Scientist: The starting design is a nanobody against a Bacteroidota phospholipid-binding protein of the pbp family, possibly just one domain of it.

Target: MKLISSVFKNGETIPKKYTCEGPNISPPLQFIDIPSKTYSLVLTVVDADTLGETPWVHWLVFNIPGTSNGFEEGAVSPGSIEGLCNGNTFGYEGPCPPENKHRYVFKLYALDIVLPLAPESNKETVLKLSKGHVIEEAELVGIYQKEKLIKEKVK

Nanobody: QVQLVESGGGLVQPGGSLRLSCAASGFTDDIVIRGWYRQAPGKQRELVARFIAGEITEYADSVKGRFTISGDNAKNTVYLQMNSLKPEDTAVYYCNAIKVLRPPLGGWDEYWGQGTQVTVSS

A model of the two together, with the target as the first chain:
């Protein structure tokens, strides 16, 4: 299984369109070679370089249909549930690092079950219930640094 | 194919304590959520406590700090320890279990006990 985007490659800068310095919409994603016994998928997007105790959750999508081939820009597959993120919001919150370059880890989990969870569920609950049911995982890492901060550092 | 049997209900004075038990039997593999709900007369059934993946506990705000959900995997039993009971805790208490279905079925099944009465009389 692979997780890719048409707008950035693994390890590349996430375009401003998908960040707090632009329209701040979710990037398009493609799910490739999903295992045949997949009943649902989970997508997480976290800031791996958060200064706090735990990575900041920017996007949580669960019960993605096992027949999904990915997400179009600014959307999720029909039937998917967007869960609770660290900003007390639901849905995609784009990169907005206060300092330096941060890594944003997009992680896709293929599950052999559908999760019996309410939409208000957070990443901890979703992943703990997924334990023992994950068939395969895939990862896509994007990086971002605010253009204002980049210009100031070069000076 | 899963049966749930509650016990431990009864009459108690305000400030008292009760411990409810819910024993699960039958095909209990893949039960991932166990919980307690209650229904007072003329009210809708409401969540009291939930035990998710054997690790995460959730409580209704009205019972936080007074009620504790726990489990004994060896006995396939979950417990609800109810302390500092109040007249508003009077209800029929139901245990609940959610079992996930592996391929080719997929999805999940929900099971309920018959309920046990808890009465807190001033």
């Amino acid at each position: 299984m692979k997780l890719i985007s048409s707008v950035f490659k693994n390890g590349e800068t996430i375009p401003k369109k998908y960040t707090c310095e632009g329209p701040n919409i979710s990037p398009p994603l493609q799910f490739i070679d999903i295992p045949s016994k997949t009943y649902s998928l989970v997508l997480t997007v976290v800031d791996a370089d958060t200064l706090g105790e735990t990575p900041w959750v920017h996007w949580l999508v669960f019960n993605i249909p096992g027949t999904s081939n990915g997400f179009e820009e600014g959307a999720v597959s029909p039937g998917s549930i967007e869960g609770l993120c660290n900003g007390n919001t639901f849905g995609y919150e784009g990169p907005c690092p206060p300092e330096n370059k941060h890594r944003y880890v997009f992680k896709l989990y293929a599950l052999d079950i559908v999760l019996p969870l309410a939409p208000e569920s957070n990443k901890e609950t979703v992943l703990k219930l997924s334990k023992g049911h994950v068939i395969e995982e895939a990862e896509l890492v994007g990086i971002y640094q605010k253009e204002k901060l980049i210009k100031e550092k070069v000076k | 194919q899963v049966q749930l049997v509650e016990s431990g209900g009864g009459l108690v004075q305000p400030g008292g304590s009760l411990r409810l038990s819910c024993a699960a039997s039958g095909f209990t593999d893949d039960i991932v959520i166990r919980g307690w709900y209650r229904q007072a007369p003329g009210k809708q059934r409401e969540l009291v406590a939930r035990f998710i993946a054997g690790e995460i506990t959730e409580y209704a705000d009205s019972v936080k700090g007074r009620f504790t959900i726990s489990g004994d995997n060896a006995k396939n039993t979950v417990y609800l320890q109810m302390n500092s009971l109040k007249p508003e805790d009077t209800a029929v208490y139901y245990c609940n279990a959610i079992k996930v279905l592996r391929p080719p079925l997929g999805g999940w099944d929900e099971y309920w006990g018959q309920g046990t009465q808890v009465t807190v009389s001033s």

How does it sit?

Colleague: All structures and binding outcomes here are computed, not measured. Numbering runs sequentially along each chain, without an antibody scheme. CDR2 meets a target helix: Ile52, Ala53, Glu55 and Ile56 cover the target's Glu124, Thr125, Lys128 and Leu129, with a salt bridge from Glu55 to Lys128. Val32 of CDR1 also rests on Leu129.

CDR3 follows a target loop. Ile98, Val100 and Trp108 lie against its Pro116, and Arg102 pairs with its Asp112. The nanobody's Pro103 and Pro104 reach target Tyr39 on a strand.

Scientist: What does Ile98→Pro do in CDR3?

Colleague: It is predicted to impair binding severely. Ile98 rests on target Pro116, and the variant has no reliable pose. Proline offers less reach and restricts the backbone, either of which could matter.

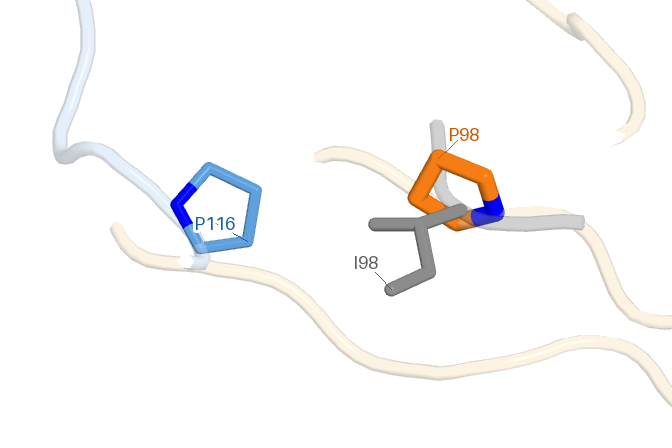
Ile98→Pro overlaid on the earlier pose beside target Pro116, with the old side chain gray, the new one orange and the target blue. The close-ups each come from a single predicted structure, whose polar contacts are dashed; some don't hold up in repeat predictions, and the text doesn't count them.

Scientist: And Ile33→Tyr/Gly106→Ala, in CDR1 and CDR3?

Colleague: The pair comes out far behind in the prediction. Ile33 grazes target Pro116, Leu117 and Leu129, and Gly106 grazes target Tyr39. The variant cannot be placed confidently. Tyrosine may be too bulky there, but the substitutions aren't separated.

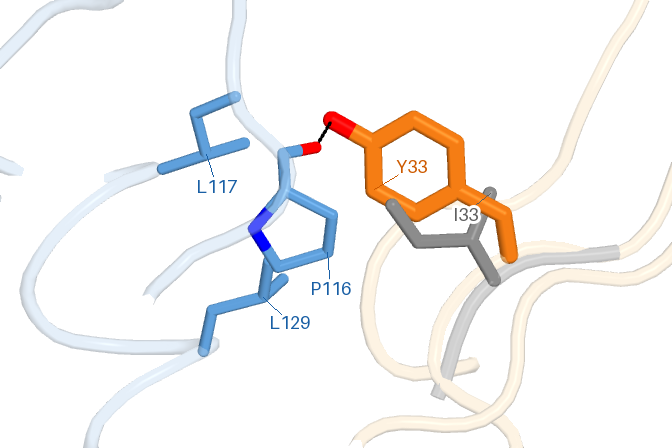
Ile33→Tyr near target Pro116, Leu117 and Leu129.

Scientist: What about Pro103→Asp in CDR3?

Colleague: That is expected to enhance affinity. Proline lies against target Tyr39 and Asp112, whereas aspartate only brushes Tyr39. The nanobody's Pro104 trades its backbone hydrogen bond to Tyr39 for packing, and Ala53 leaves target Leu129, but Arg102 gains a hydrogen bond to target His133. A freer loop may settle better. This becomes the working design.

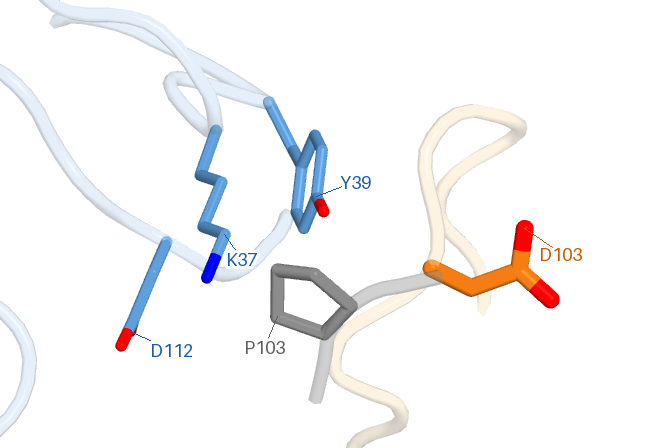
Pro103→Asp near target Lys37, Tyr39 and Asp112.

Scientist: How does Arg102→Trp/Gly106→Ala/Gly107→Ser fare?

Colleague: It is much less likely to bind, by the model. No dependable pose emerges. Both glycines only skim target Val114, while Arg102 holds target Asp112 and His133. Tryptophan cannot form the salt bridge, though stiffening CDR3 could also contribute.

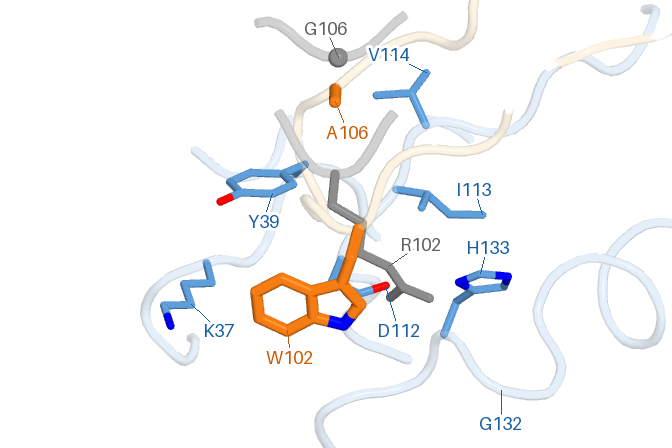
Arg102→Trp/Gly106→Ala overlaid on the earlier pose near target Tyr39, Asp112, Val114 and His133.

Scientist: Next is Thr28→Ile/Val32→Gly/Val100→Leu, across CDR1 and CDR3.

Colleague: That is predicted to bind more tightly. Gly32 largely gives up target Leu129, but the longer Leu100 reaches it while keeping valine's contacts with target Ile113 and Pro116. The nanobody's Ile52 and Ala53 now meet Leu129 too. Position 28 has no stable contact either way. Shrinking one side chain may make room for another, though none can be credited alone. All three join the working design.

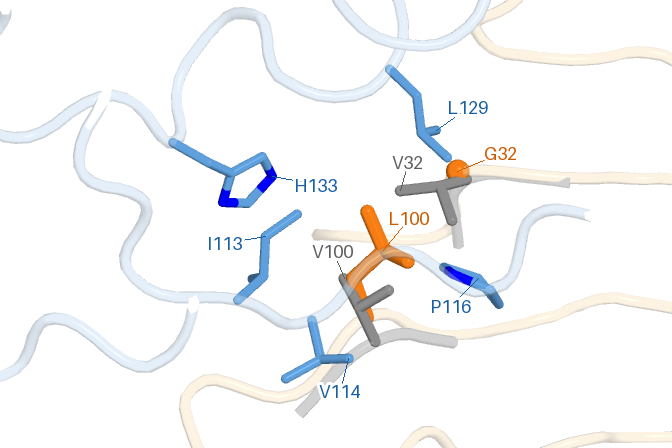
Val100→Leu/Val32→Gly near target Ile113, Pro116 and Leu129.

Scientist: What happens with Gly32→Tyr/Ile56→Ser?

Colleague: It is expected to reduce affinity sharply. Tyr32 gains packing on target Leu129 and a hydrogen bond to target His133, but Ser56 loses isoleucine's hold on the helix. The pose shifts, pulling the nanobody's Ile33 off target Pro116 and Leu129 and bringing Glu55 near the like-charged target Glu124. The new contacts apparently cannot pay for that disruption.

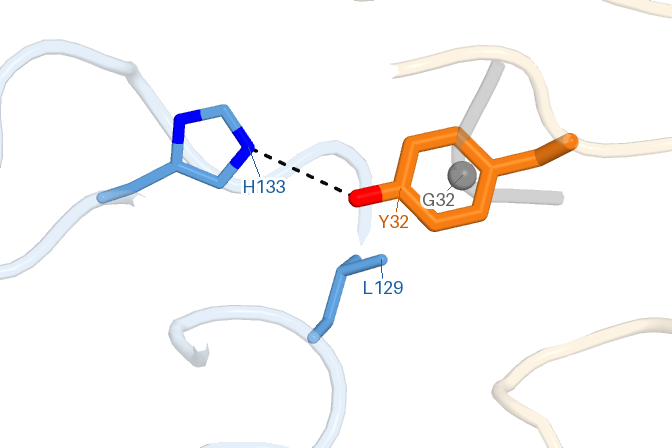
Gly32→Tyr beside target Leu129 and His133.

Scientist: And Ile33→Met/Ile98→Arg/Arg102→Tyr?

Colleague: This step falls far behind in the prediction. Both isoleucines lie against target Pro116, Ile33 also against Leu129, and Arg102 pairs with target Asp112. The variant's placement is uncertain. It puts charge at a hydrophobic contact and removes a salt bridge, so there are several suspects.

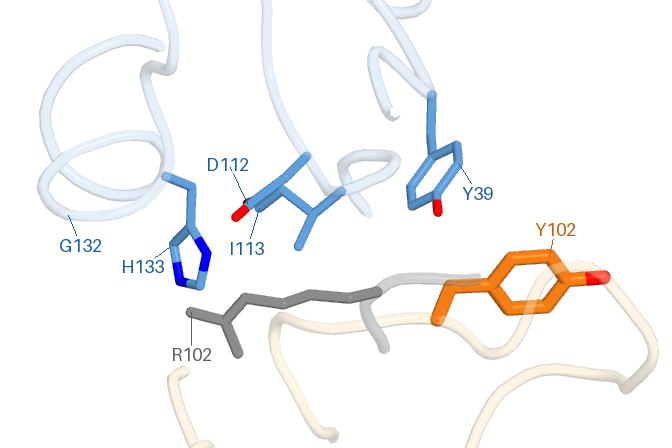
Arg102→Tyr overlaid on the earlier pose near target Asp112, Ile113 and His133.

Scientist: What does Gly107→Met do in CDR3?

Colleague: It is predicted to bind more weakly. Neither residue touches the target consistently. The nanobody's Gly106 and Trp108 gain contacts with target Val114, and Arg102 with the backbone of target Gly132, while Pro104 leaves target Tyr39. These changes don't clearly explain the result.

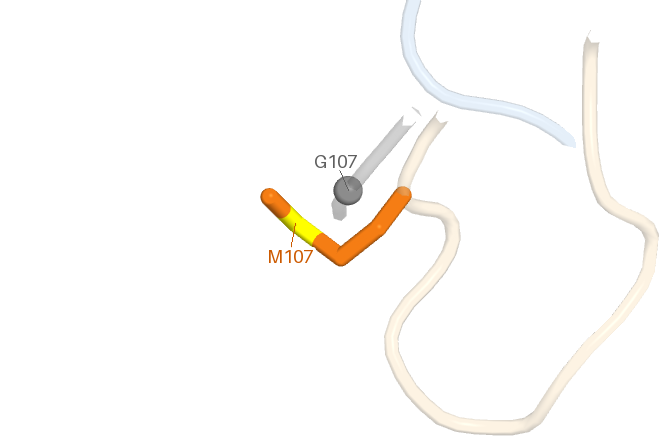
Gly107→Met, with no target residue close enough to draw.

Scientist: How about Arg102→Phe/Asp103→Leu/Gly106→Lys?

Colleague: That is predicted to impair binding greatly. Phe102 lies against target Asp112 and Ile113 but has no charge for a salt bridge. Leu103 gains a backbone hydrogen bond to target Tyr39, and Lys106 loses glycine's faint touch on target Val114. Every variant replacing Arg102 so far fares poorly, suggesting its charge matters, though each carries other substitutions.

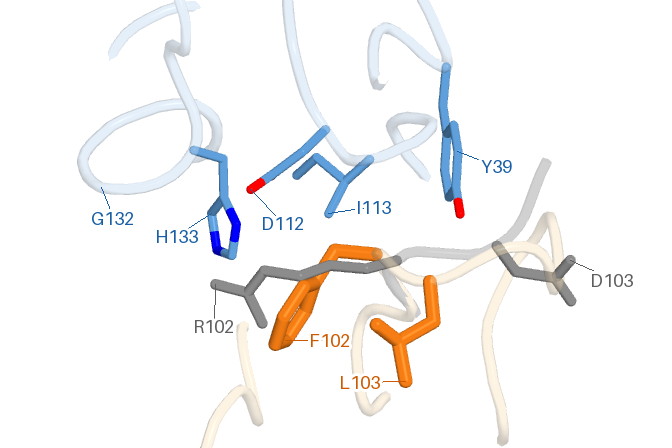
Arg102→Phe/Asp103→Leu near target Tyr39, Asp112 and Ile113.

Scientist: And Glu55→Tyr/Asp103→Val, in CDR2 and CDR3?

Colleague: The pair is far less likely to bind, by the model. Tyr55 loses both glutamate's packing and its salt bridge with target Lys128, and Ile52 slips off target Leu117. Val103 just brushes target Tyr39, much as aspartate does, so position 55 looks the likelier cause.

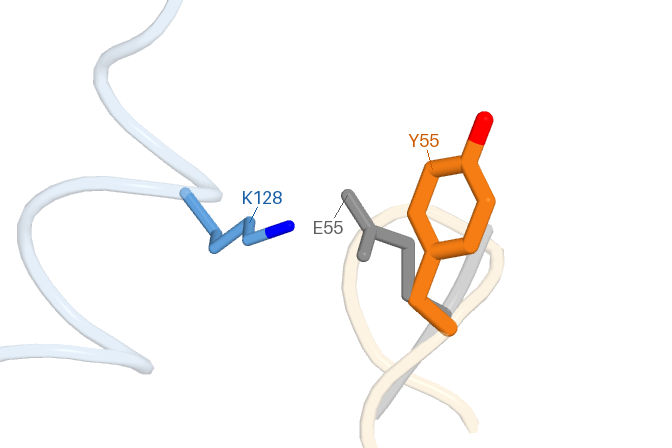
Glu55→Tyr beside target Lys128.

Scientist: What comes of Gly32→Asn/Ile52→His?

Colleague: It is predicted to bind much more weakly. Ile52 nestles against target Leu117, Thr125 and Leu129, which histidine hardly reaches, and Asn32 makes no lasting contact. The nanobody's Ala53 and Glu55 also lose packing on the helix. Polar residues probably suit this largely hydrophobic patch poorly.

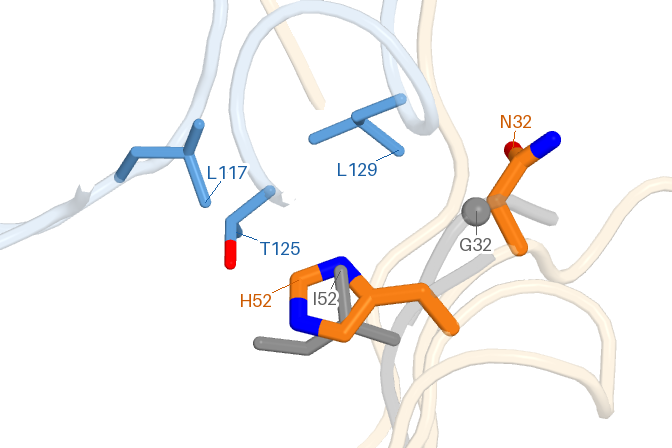
Ile52→His/Gly32→Asn near target Leu117, Thr125 and Leu129.

Scientist: What about Gly106→Arg/Gly107→Met?

Colleague: The pair comes out ahead in the prediction. Met107 and Trp108 now pack against target Val114, which Gly106 only skims. Arg106 makes no stable contact. Since Met107 alone falls behind, arginine makes the difference in this pairing, perhaps by reshaping the loop so methionine reaches the target. Both enter the working design.

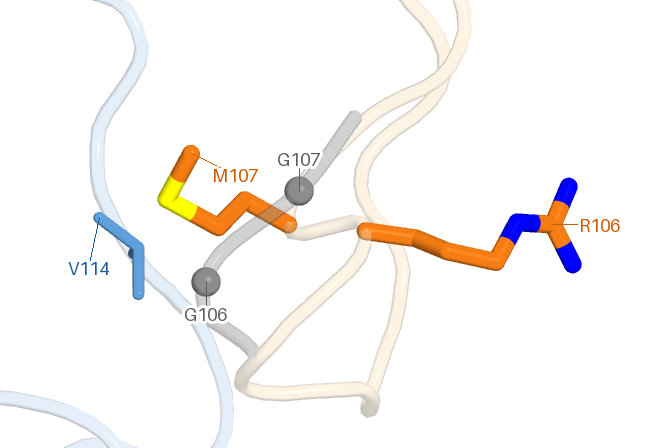
Gly107→Met/Gly106→Arg near target Val114.

Scientist: And Glu55→Trp?

Colleague: That is expected to reduce affinity. Tryptophan keeps the packing against target Lys128 but loses the salt bridge. Together with the Tyr55 variant, this suggests that an aromatic ring cannot replace the negative charge.

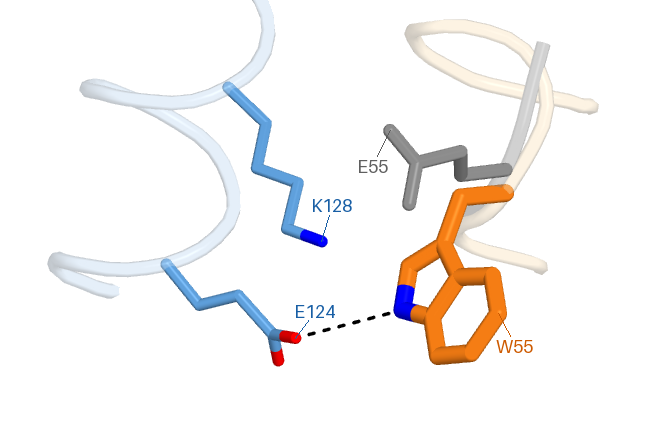
Glu55→Trp near target Glu124 and Lys128.

Scientist: How does Ala53→His/Ile98→Ser do?

Colleague: It is predicted to impair binding substantially. His53 keeps alanine's contacts with target Lys128 and Leu129 and adds a hydrogen bond to the Leu129 backbone. But Ser98 scarcely reaches target Pro116, Ile33 loses that residue too, and Ile56 leaves target Thr125. The lost packing probably outweighs the new bond.

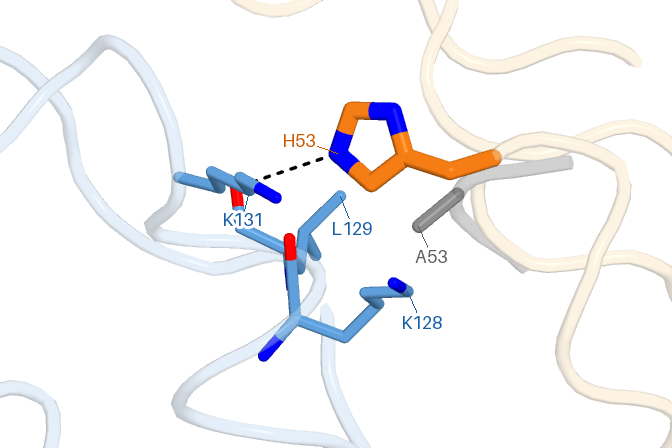
Ala53→His near target Lys128, Leu129 and Lys131.

Scientist: What about Ile98→Phe?

Colleague: It is much less likely to bind, by the model. Isoleucine's fit against target Pro116 gives way to no trustworthy pose. Phenylalanine is hydrophobic too, so, taken with the other replacements here, shape seems to matter as well.

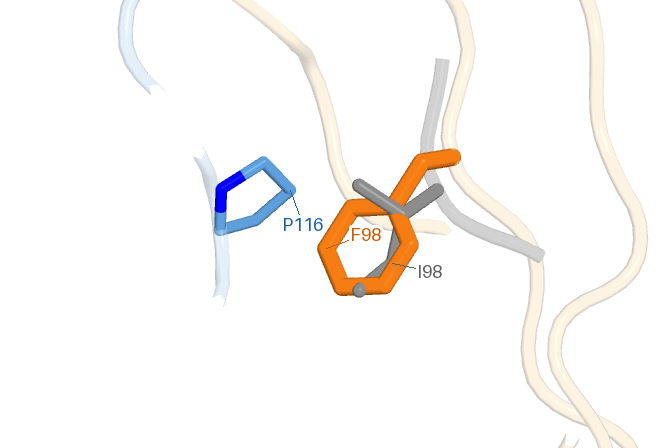
Ile98→Phe overlaid on the earlier pose beside target Pro116.

Scientist: And Ala53→Gly/Leu101→Val, in CDR2 and CDR3?

Colleague: The pair comes out behind in the prediction. Without alanine's methyl group, position 53 only grazes target Lys128 and Leu129. Position 101 stays marginal to target Asp112 and Ile113, so the methyl is the likelier loss.

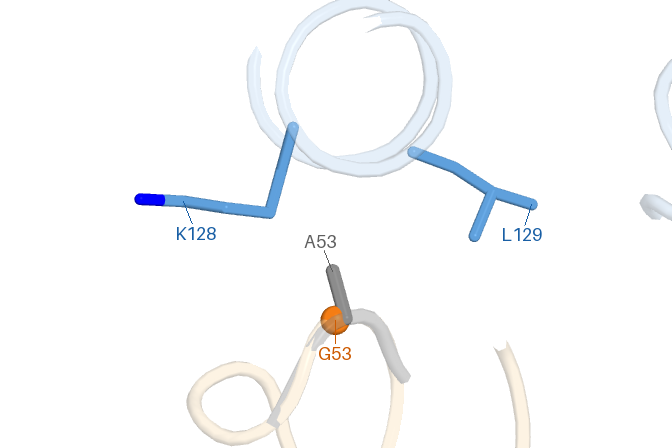
Ala53→Gly beside target Lys128 and Leu129.

Scientist: Which design is best overall?

Colleague: The working design carrying Thr28→Ile/Val32→Gly/Val100→Leu/Pro103→Asp/Gly106→Arg/Gly107→Met. It is predicted to bind far more tightly than the start, with a confidently modelled interface.

Final nanobody: QVQLVESGGGLVQPGGSLRLSCAASGFIDDIGIRGWYRQAPGKQRELVARFIAGEITEYADSVKGRFTISGDNAKNTVYLQMNSLKPEDTAVYYCNAIKLLRDPLRMWDEYWGQGTQVTVSS

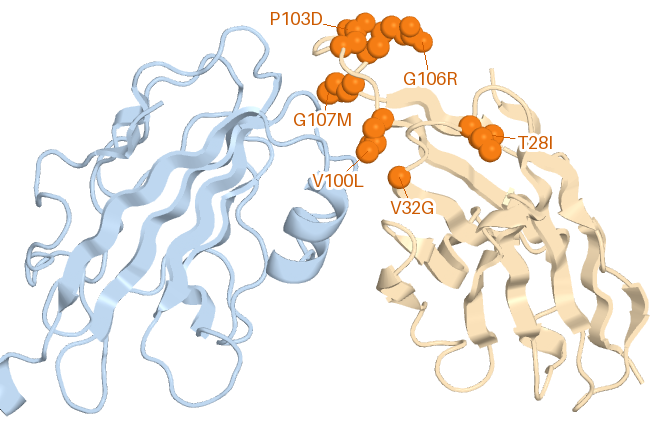
The final complex, with the target pale blue, the nanobody pale orange and the changed side chains as orange spheres.

Scientist: So what does this target want from a binder?

Colleague: The predictions favor close-fitting aliphatic side chains around target Pro116 and Leu129: isoleucine at nanobody positions 33, 52 and 98, alanine at 53, and leucine at 100 alongside glycine at 32. Ile56 covers the helix, while Met107, paired with Arg106, joins Trp108 on target Val114.

They also favor two salt bridges, Glu55 to target Lys128 and Arg102 to target Asp112, and aspartate over proline at 103, with Pro104 against target Tyr39.

They disfavor trading either salt bridge for an aromatic ring, putting proline or phenylalanine at 98, and making the hydrophobic contacts polar. The evidence is clearest at 55, 98 and 103, where single substitutions isolate the effect; most of the rest comes from combinations.